Scientist: The target is the bacterial divalent-cation tolerance protein CutA: MDAIVIHCTVPDKRIAKDIAKCILKYRMAACVSAIERVDSLFSWDGEIEKEKEVMLMIKTLRCNFDKIKTLITELHPYNVPEIIALPIVECSKEYLQWLVHETKQQ

The starting minibinder is: QREIDPDSLTEEHLAVARRLDAHRARNAAEAERLGIDELADAMDEARRRRAPRHEDVEEVAEETGKSVMDVLEIGVAFRRRIAERTGDTRRRPQ

Structure prediction before any mutation:
Amino acid sequence: MDAIVIHCTVPDKRIAKDIAKCILKYRMAACVSAIERVDSLFSWDGEIEKEKEVMLMIKTLRCNFDKIKTLITELHPYNVPEIIALPIVECSKEYLQWLVHETKQQ
Amino acid sequence: QREIDPDSLTEEHLAVARRLDAHRARNAAEAERLGIDELADAMDEARRRRAPRHEDVEEVAEETGKSVMDVLEIGVAFRRRIAERTGDTRRRPQ
Repeated sequence: MDAIVIHCTVPDKRIAKDIAKCILKYRMAACVSAIERVDSLFSWDGEIEKEKEVMLMIKTLRCNFDKIKTLITELHPYNVPEIIALPIVECSKEYLQWLVHETKQQ
Repeated sequence: QREIDPDSLTEEHLAVARRLDAHRARNAAEAERLGIDELADAMDEARRRRAPRHEDVEEVAEETGKSVMDVLEIGVAFRRRIAERTGDTRRRPQ
């Protein structure tokens, strides 16, 4: 099964919405969910830093990863945005059919 | 999905990149005036650049006769070139 979920964190809701709309407009994904109020802790230069972010969960096909990566990289305010793909190991037949249908380029 | 080599940018690529950079600068200035980036503070002399919005990308695509994907790829390549030459490789805010 070639379905994936892409996780991407962005600094705020305005950027999240803009990226999500663009992804959907160009049929690169079937669904984009946004999880707000994410507290990200990470190490930078020996210090632990914290940021408030929004996480995007992008449901799509593996073949669209590179297009989505390009789109996010350009629309994201950071040079190296967090973009992680996870395989969907199981999903209902009806959901998968819908996902495939919505990501066809027409 | 071909990636454009950042070291082989054509003059057409640079024209696209300059249009995108103009949008970035305008978006950053607007965010500062509206106080959207108060945490980034008005004293950030390193200038925070806002990314272009998808509508900005579409406008550049129309103005230059290129596809949206082409404009996006050019923008990425140009940002990579800048990051490599300045050493700015920040993935995300700390």

Colleague: All structures and binding outcomes here are predicted rather than measured.

Scientist: What does the binder mutation E58D do?

Colleague: Glu58 forms a salt bridge with target Lys25 and both hydrogen-bonds to and rests against Tyr26. The variant is predicted to bind worse, with no reliable placement. Aspartate keeps the charge but probably lacks the reach.

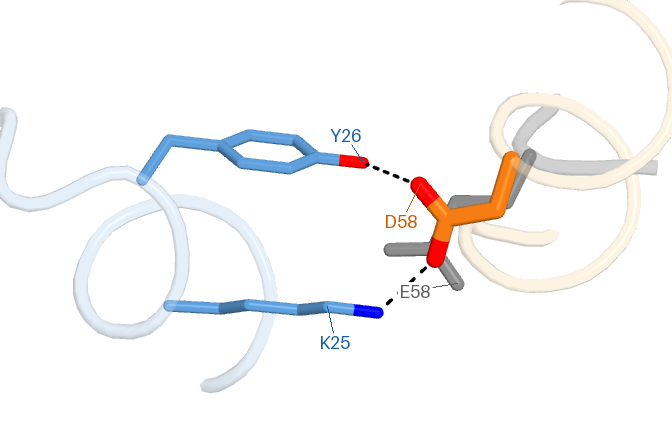
E58D beside target Lys25 and Tyr26, with the old side chain gray, the new one orange and target residues blue. In every panel, a dashed line is a polar contact in that particular model; the description keeps to bonds found in a majority of the models.

Scientist: And Q94R, where the binder's last residue lies against target Trp44 and Glu49?

Colleague: The score is about level, so the baseline stays. Arg94 pairs with target Glu53, meets Phe42 and Tyr78, and makes backbone hydrogen bonds with Val80 and Glu82. Losses at binder Arg53 and Arg79 may offset this.

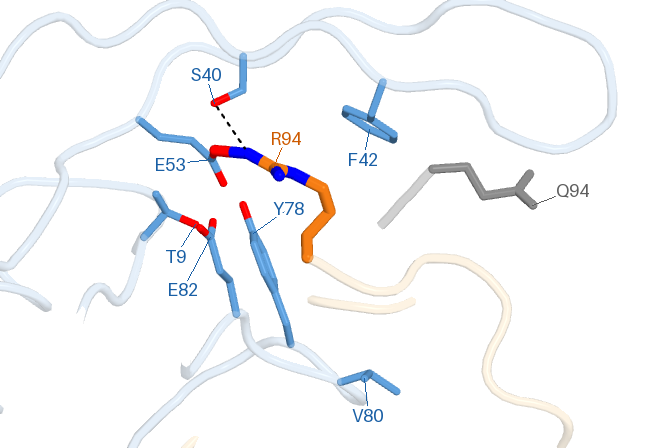
Q94R near target Phe42, Glu53 and Tyr78, with the old binder overlaid on the new pose.

Scientist: What about E3D? Glu3 makes a salt bridge to target Lys69.

Colleague: Predicted binding hardly changes. Asp3 has no lasting contact, which suggests this loop's bridge is dispensable.

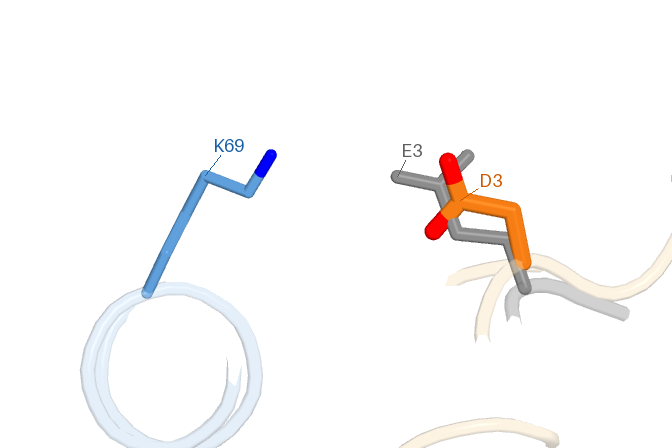
E3D beside target Lys69.

Scientist: How does H54Y+T89V fare?

Colleague: His54 hydrogen-bonds to target Asp18 and touches Cys22, while Thr89 grazes target Val80. The pair is inferior by the score and yields no dependable pose. Tyrosine may be too bulky beside Asp18, though neither mutation is isolated.

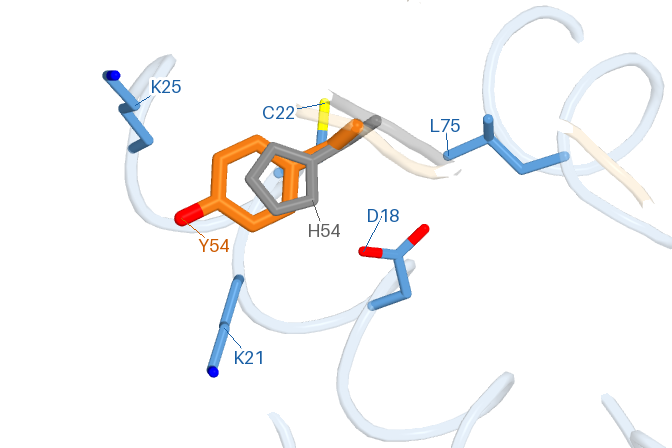
H54Y near target Asp18 and Cys22.

Scientist: And R49P+V76L+R92F?

Colleague: Arg49 has no stable partner, Val76 sits against target Thr70, Thr73 and Glu74, and Arg92 bridges to target Glu53 and Glu82. This variant is predicted to bind worse, and its placement is uncertain. Proline in a helix, crowding by leucine or lost charge pairing could each be responsible.

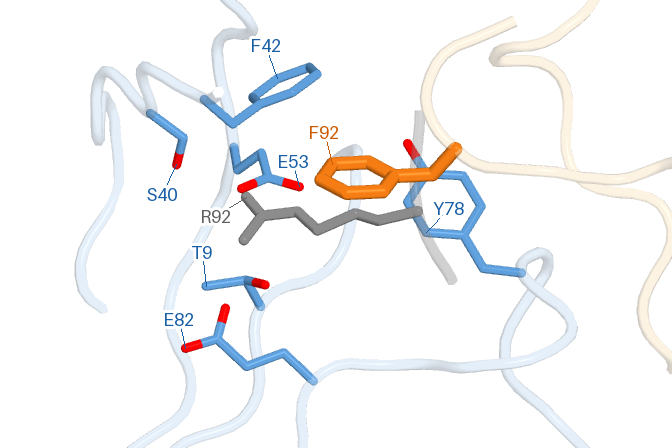
R92F near target Glu53, Tyr78 and Glu82.

Scientist: What happens with R91K, where the binder's tail leans on target Val80?

Colleague: It scores much the same. Lys91 only brushes target Trp44, so the original contact seems to contribute little.

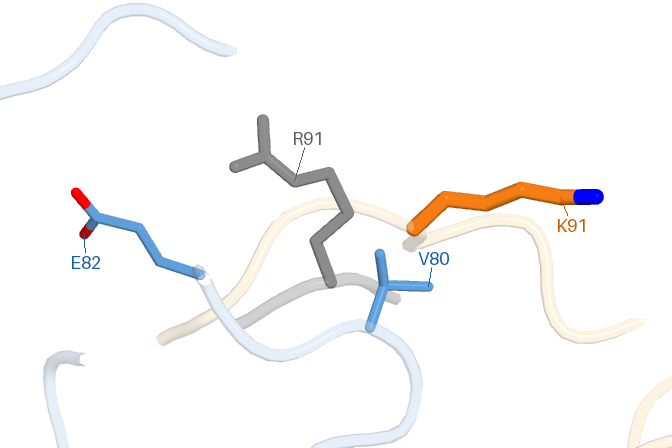
R91K beside target Val80 and Glu82.

Scientist: And G75E? Gly75, in binder helix 5, just reaches target Glu74.

Colleague: It is predicted to bind far worse, and no convincing complex emerges. Glutamate probably forces both bulk and a repelling charge against Glu74.

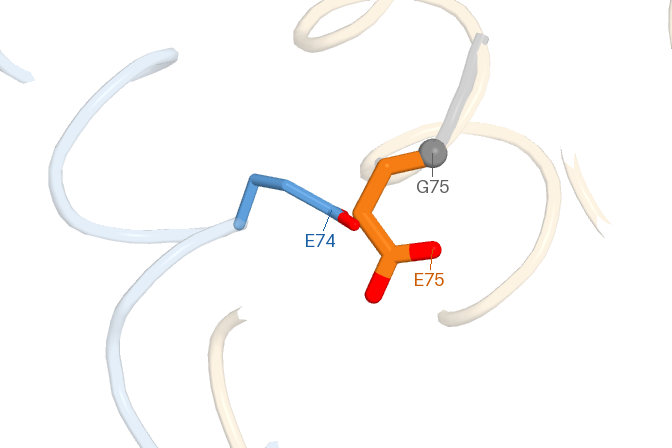
G75E beside target Glu74, with the variant overlaid on the earlier pose.

Scientist: What about H54T, at the histidine contacting target Asp18 and Cys22?

Colleague: It is superior by the score and becomes the baseline. Thr54 keeps both partners and adds a hydrogen bond to Asp18's backbone, while binder Arg53 no longer sits near the like-charged target Arg14. A small hydroxyl-bearing side chain appears to suit this spot.

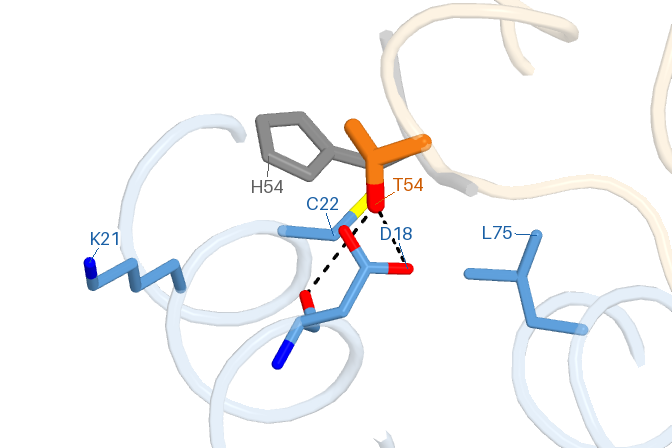
H54T near target Asp18 and Cys22.

Scientist: And A83Q? Ala83 has no regular contact with the target.

Colleague: The result is about even, so alanine stays. Gln83 hydrogen-bonds to target Asn79, but binder Arg92 leaves target Phe42, perhaps cancelling the gain.

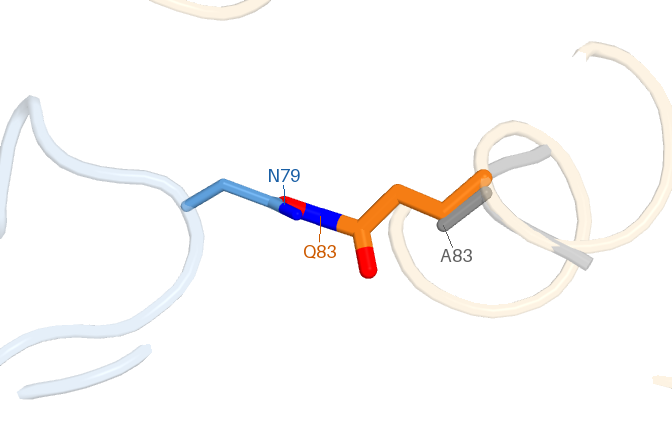
A83Q beside target Asn79.

Scientist: How about R24Y+E73R+Q94R?

Colleague: Arg24 bridges to target Glu74, Glu73 rests on target Thr70, and Gln94 has no steady partner in this baseline. The variant is predicted to bind better, and all three mutations are kept. The pose shifts: Tyr24 hydrogen-bonds to Glu74, Arg73 skims Thr70, and Arg94 engages target Glu53 and Tyr78. Binder Arg50 also pairs with Glu74. Better matching of the target's acidic groups may help, but no single mutation can be credited.

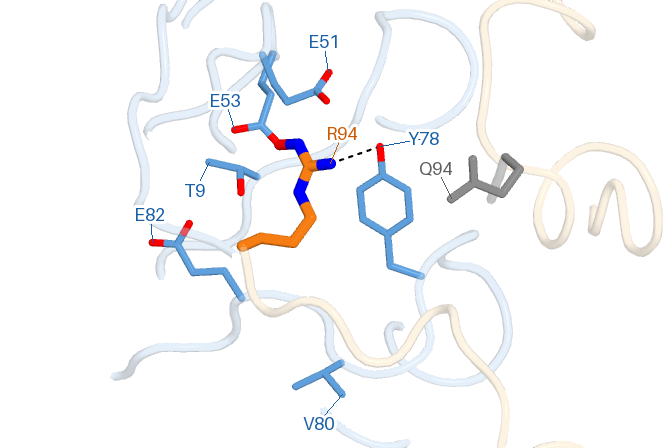
Q94R near target Glu53 and Tyr78, with the old binder overlaid on the new pose.

Scientist: And E58Q+A83F? Glu58 still holds target Lys25 and Tyr26, and Ala83 remains free.

Colleague: By the score, that is inferior. Gln58 scarcely reaches either partner, while Phe83 settles against target Asn79. Losing the salt bridge is a plausible cause, although the phenylalanine could contribute.

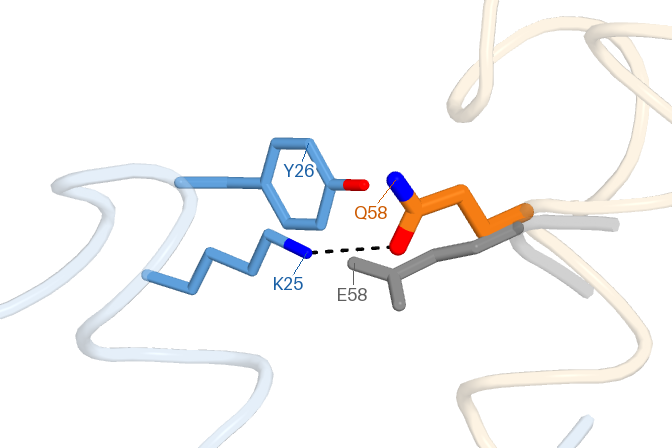
E58Q beside target Lys25 and Tyr26.

Scientist: What does P52Y do, in the binder loop lying on target Leu75?

Colleague: It is predicted to bind worse. Tyr52 still meets Leu75, but binder Arg47 leaves target Pro77 and binder Arg50 loses its bridge to target Glu74. Proline's rigidity may help position those neighbors.

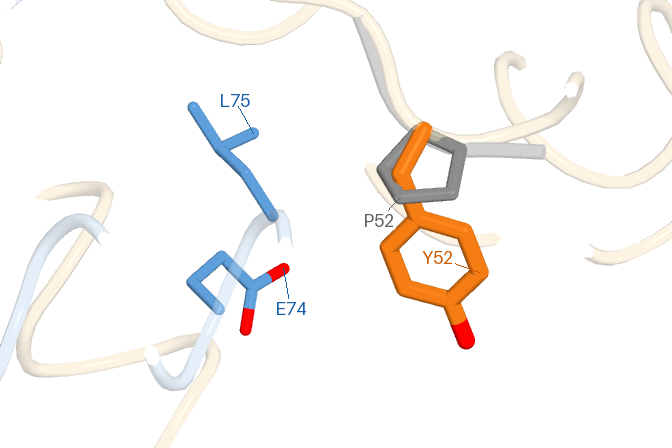
P52Y beside target Glu74 and Leu75.

Scientist: And D21L? Asp21, in binder helix 1, makes no sustained target contact.

Colleague: This variant is far superior by the score and becomes the baseline. Leu21 makes none either. However, binder Arg47 replaces Arg50 as the partner of target Glu74, and binder Ala51 gains contact with target Ile15 and Pro77. The effect looks indirect, possibly through better packing within the binder.

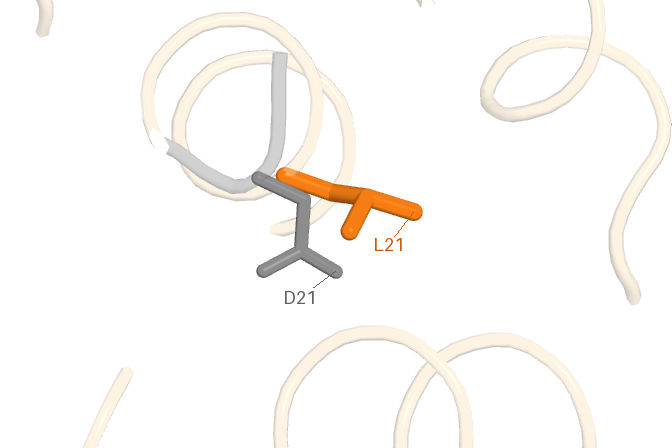
D21L, with no target residue near enough to draw.

Scientist: What about R48K+P93A+R94H?

Colleague: Arg48 grazes target Pro77, Pro93 lies on target Trp44, and Arg94 now contacts target Glu51 and Tyr78. Predicted binding is essentially unchanged, and the baseline stands. Lys48 has no firm contact, and Ala93 and His94 touch only lightly. New contacts between binder Arg79 and target Glu74 may compensate.

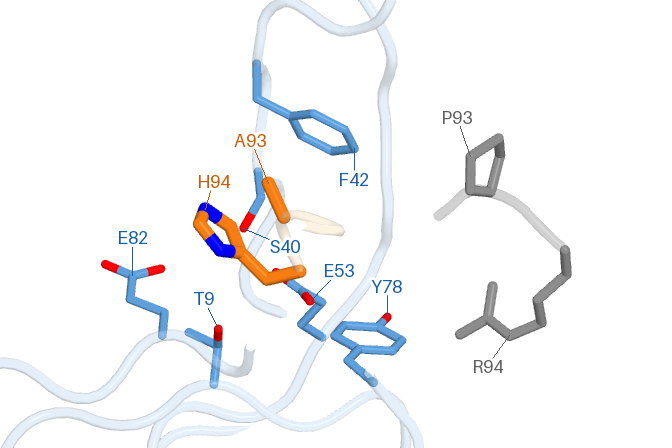
R94H+P93A near target Phe42, Glu53 and Tyr78, with the old binder overlaid on the new pose.

Scientist: And R53Q+E58D+R79I?

Colleague: Arg53 brushes target Asp18 and Leu75, Glu58 holds target Lys25 and Tyr26, and Arg79 hydrogen-bonds to the target backbone at Thr73, His76 and Tyr78. The variant is predicted to bind far worse, without a trustworthy pose. Isoleucine's side chain cannot make those bonds, but E58D is unfavorable alone, so the share due to R79I is unclear.

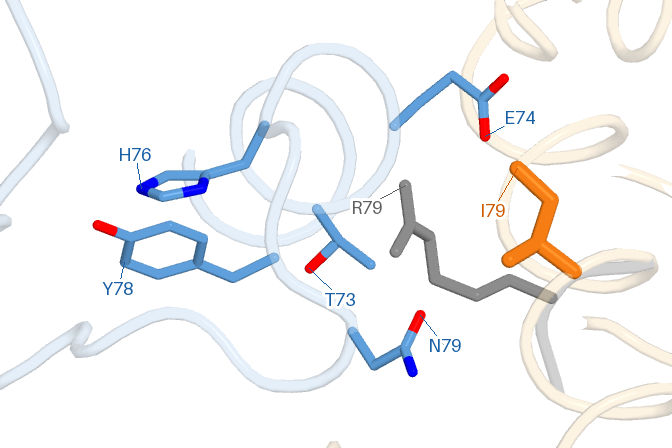
R79I near target Thr73, His76 and Tyr78, with the variant overlaid on the earlier pose.

Scientist: How does I36F+A83Q fare? Neither Ile36 nor Ala83 consistently touches the target.

Colleague: It is superior by the score, and both mutations carry forward. Neither new residue has a steady contact, but binder Arg92 gains a backbone hydrogen bond to target Asn79, as does Pro93 to target Asn79 and Val80. A83Q alone is neutral on an earlier baseline, hinting that Phe36 or the combination matters.

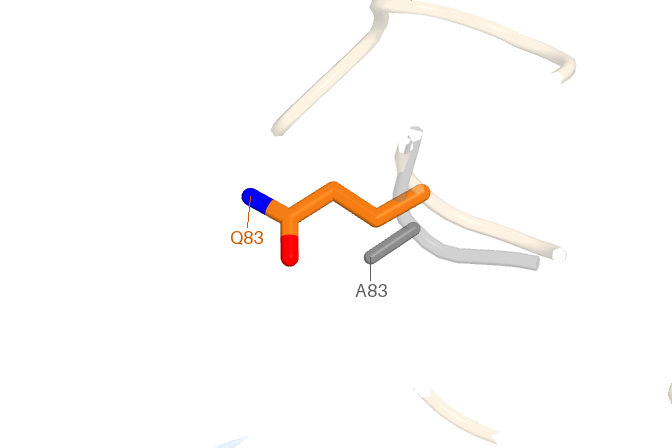
A83Q, with no target residue near enough to draw.

Scientist: And M43Y, where Met43 lightly touches target Glu74?

Colleague: It comes out inferior by the score. Tyr43 hydrogen-bonds to Glu74, but binder Arg47 loses its salt bridge there, and the tail loses its backbone bonds to target Asn79. The new bond may displace more valuable ones.

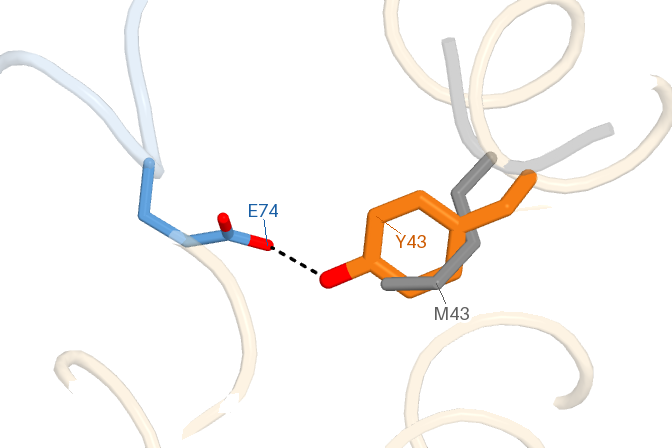
M43Y beside target Glu74.

Scientist: What about T54V+P93G+R94L?

Colleague: Thr54 hydrogen-bonds to target Asp18, Pro93 contacts target Trp44, Asn79 and Val80, and Arg94 bridges to target Glu53. This variant is predicted to bind far worse. Val54 still touches target Cys22 but loses Asp18, Gly93 merely grazes Asn79, and Leu94 disengages. Since alanine and histidine are tolerated at those tail positions, the missing hydroxyl is a suspect, though a looser tail could also matter.

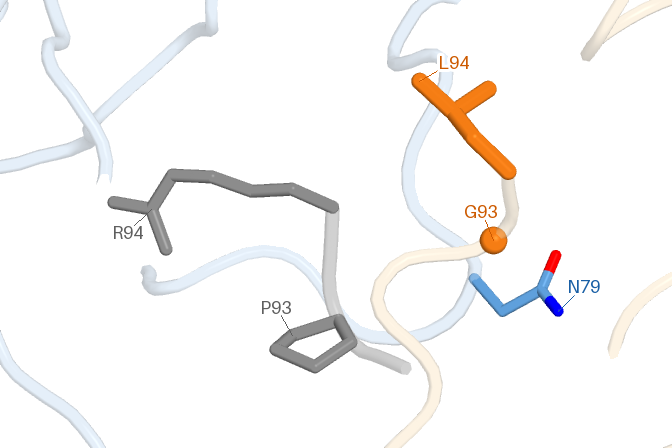
R94L+P93G near target Asn79, with the old binder overlaid on the new pose.

Scientist: Which design is best overall?

Colleague: The one carrying D21L+R24Y+I36F+H54T+E73R+A83Q+Q94R. It is predicted to bind far better than the start, with a confidently modelled interface: QREIDPDSLTEEHLAVARRLLAHYARNAAEAERLGFDELADAMDEARRRRAPRTEDVEEVAEETGKSVMDVLRIGVAFRRRIQERTGDTRRRPR

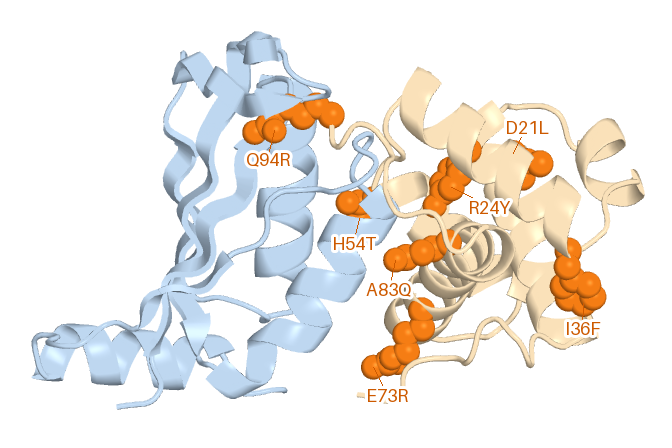
The final complex, with the target pale blue, the binder pale orange and side chains that differ from the start as orange spheres.

Scientist: So what does this target want from a binder?

Colleague: The predictions favor a small hydrogen-bonding residue at binder position 54 for target Asp18, and glutamate at 58 for target Lys25 and Tyr26. Binder Val68, Met69, Leu72 and Val76 supply nonpolar packing against the target's helices, while Arg79 bonds to its backbone. Target Glu74 takes a hydrogen bond from binder Tyr24 and a salt bridge from Arg47. Tail arginines at 92 and 94 complement target Glu49, Glu51 and Glu53, though the tail tolerates some change. Away from the interface, leucine is favored at binder position 21.

Within the binder, the predictions argue against glutamate at 75, a shorter side chain at 58, and tyrosine at 43 or 52. Less certainly, because the evidence comes from combined mutations, they disfavor removing the charge at 58 or the hydrogen-bonding groups at 54 and 79.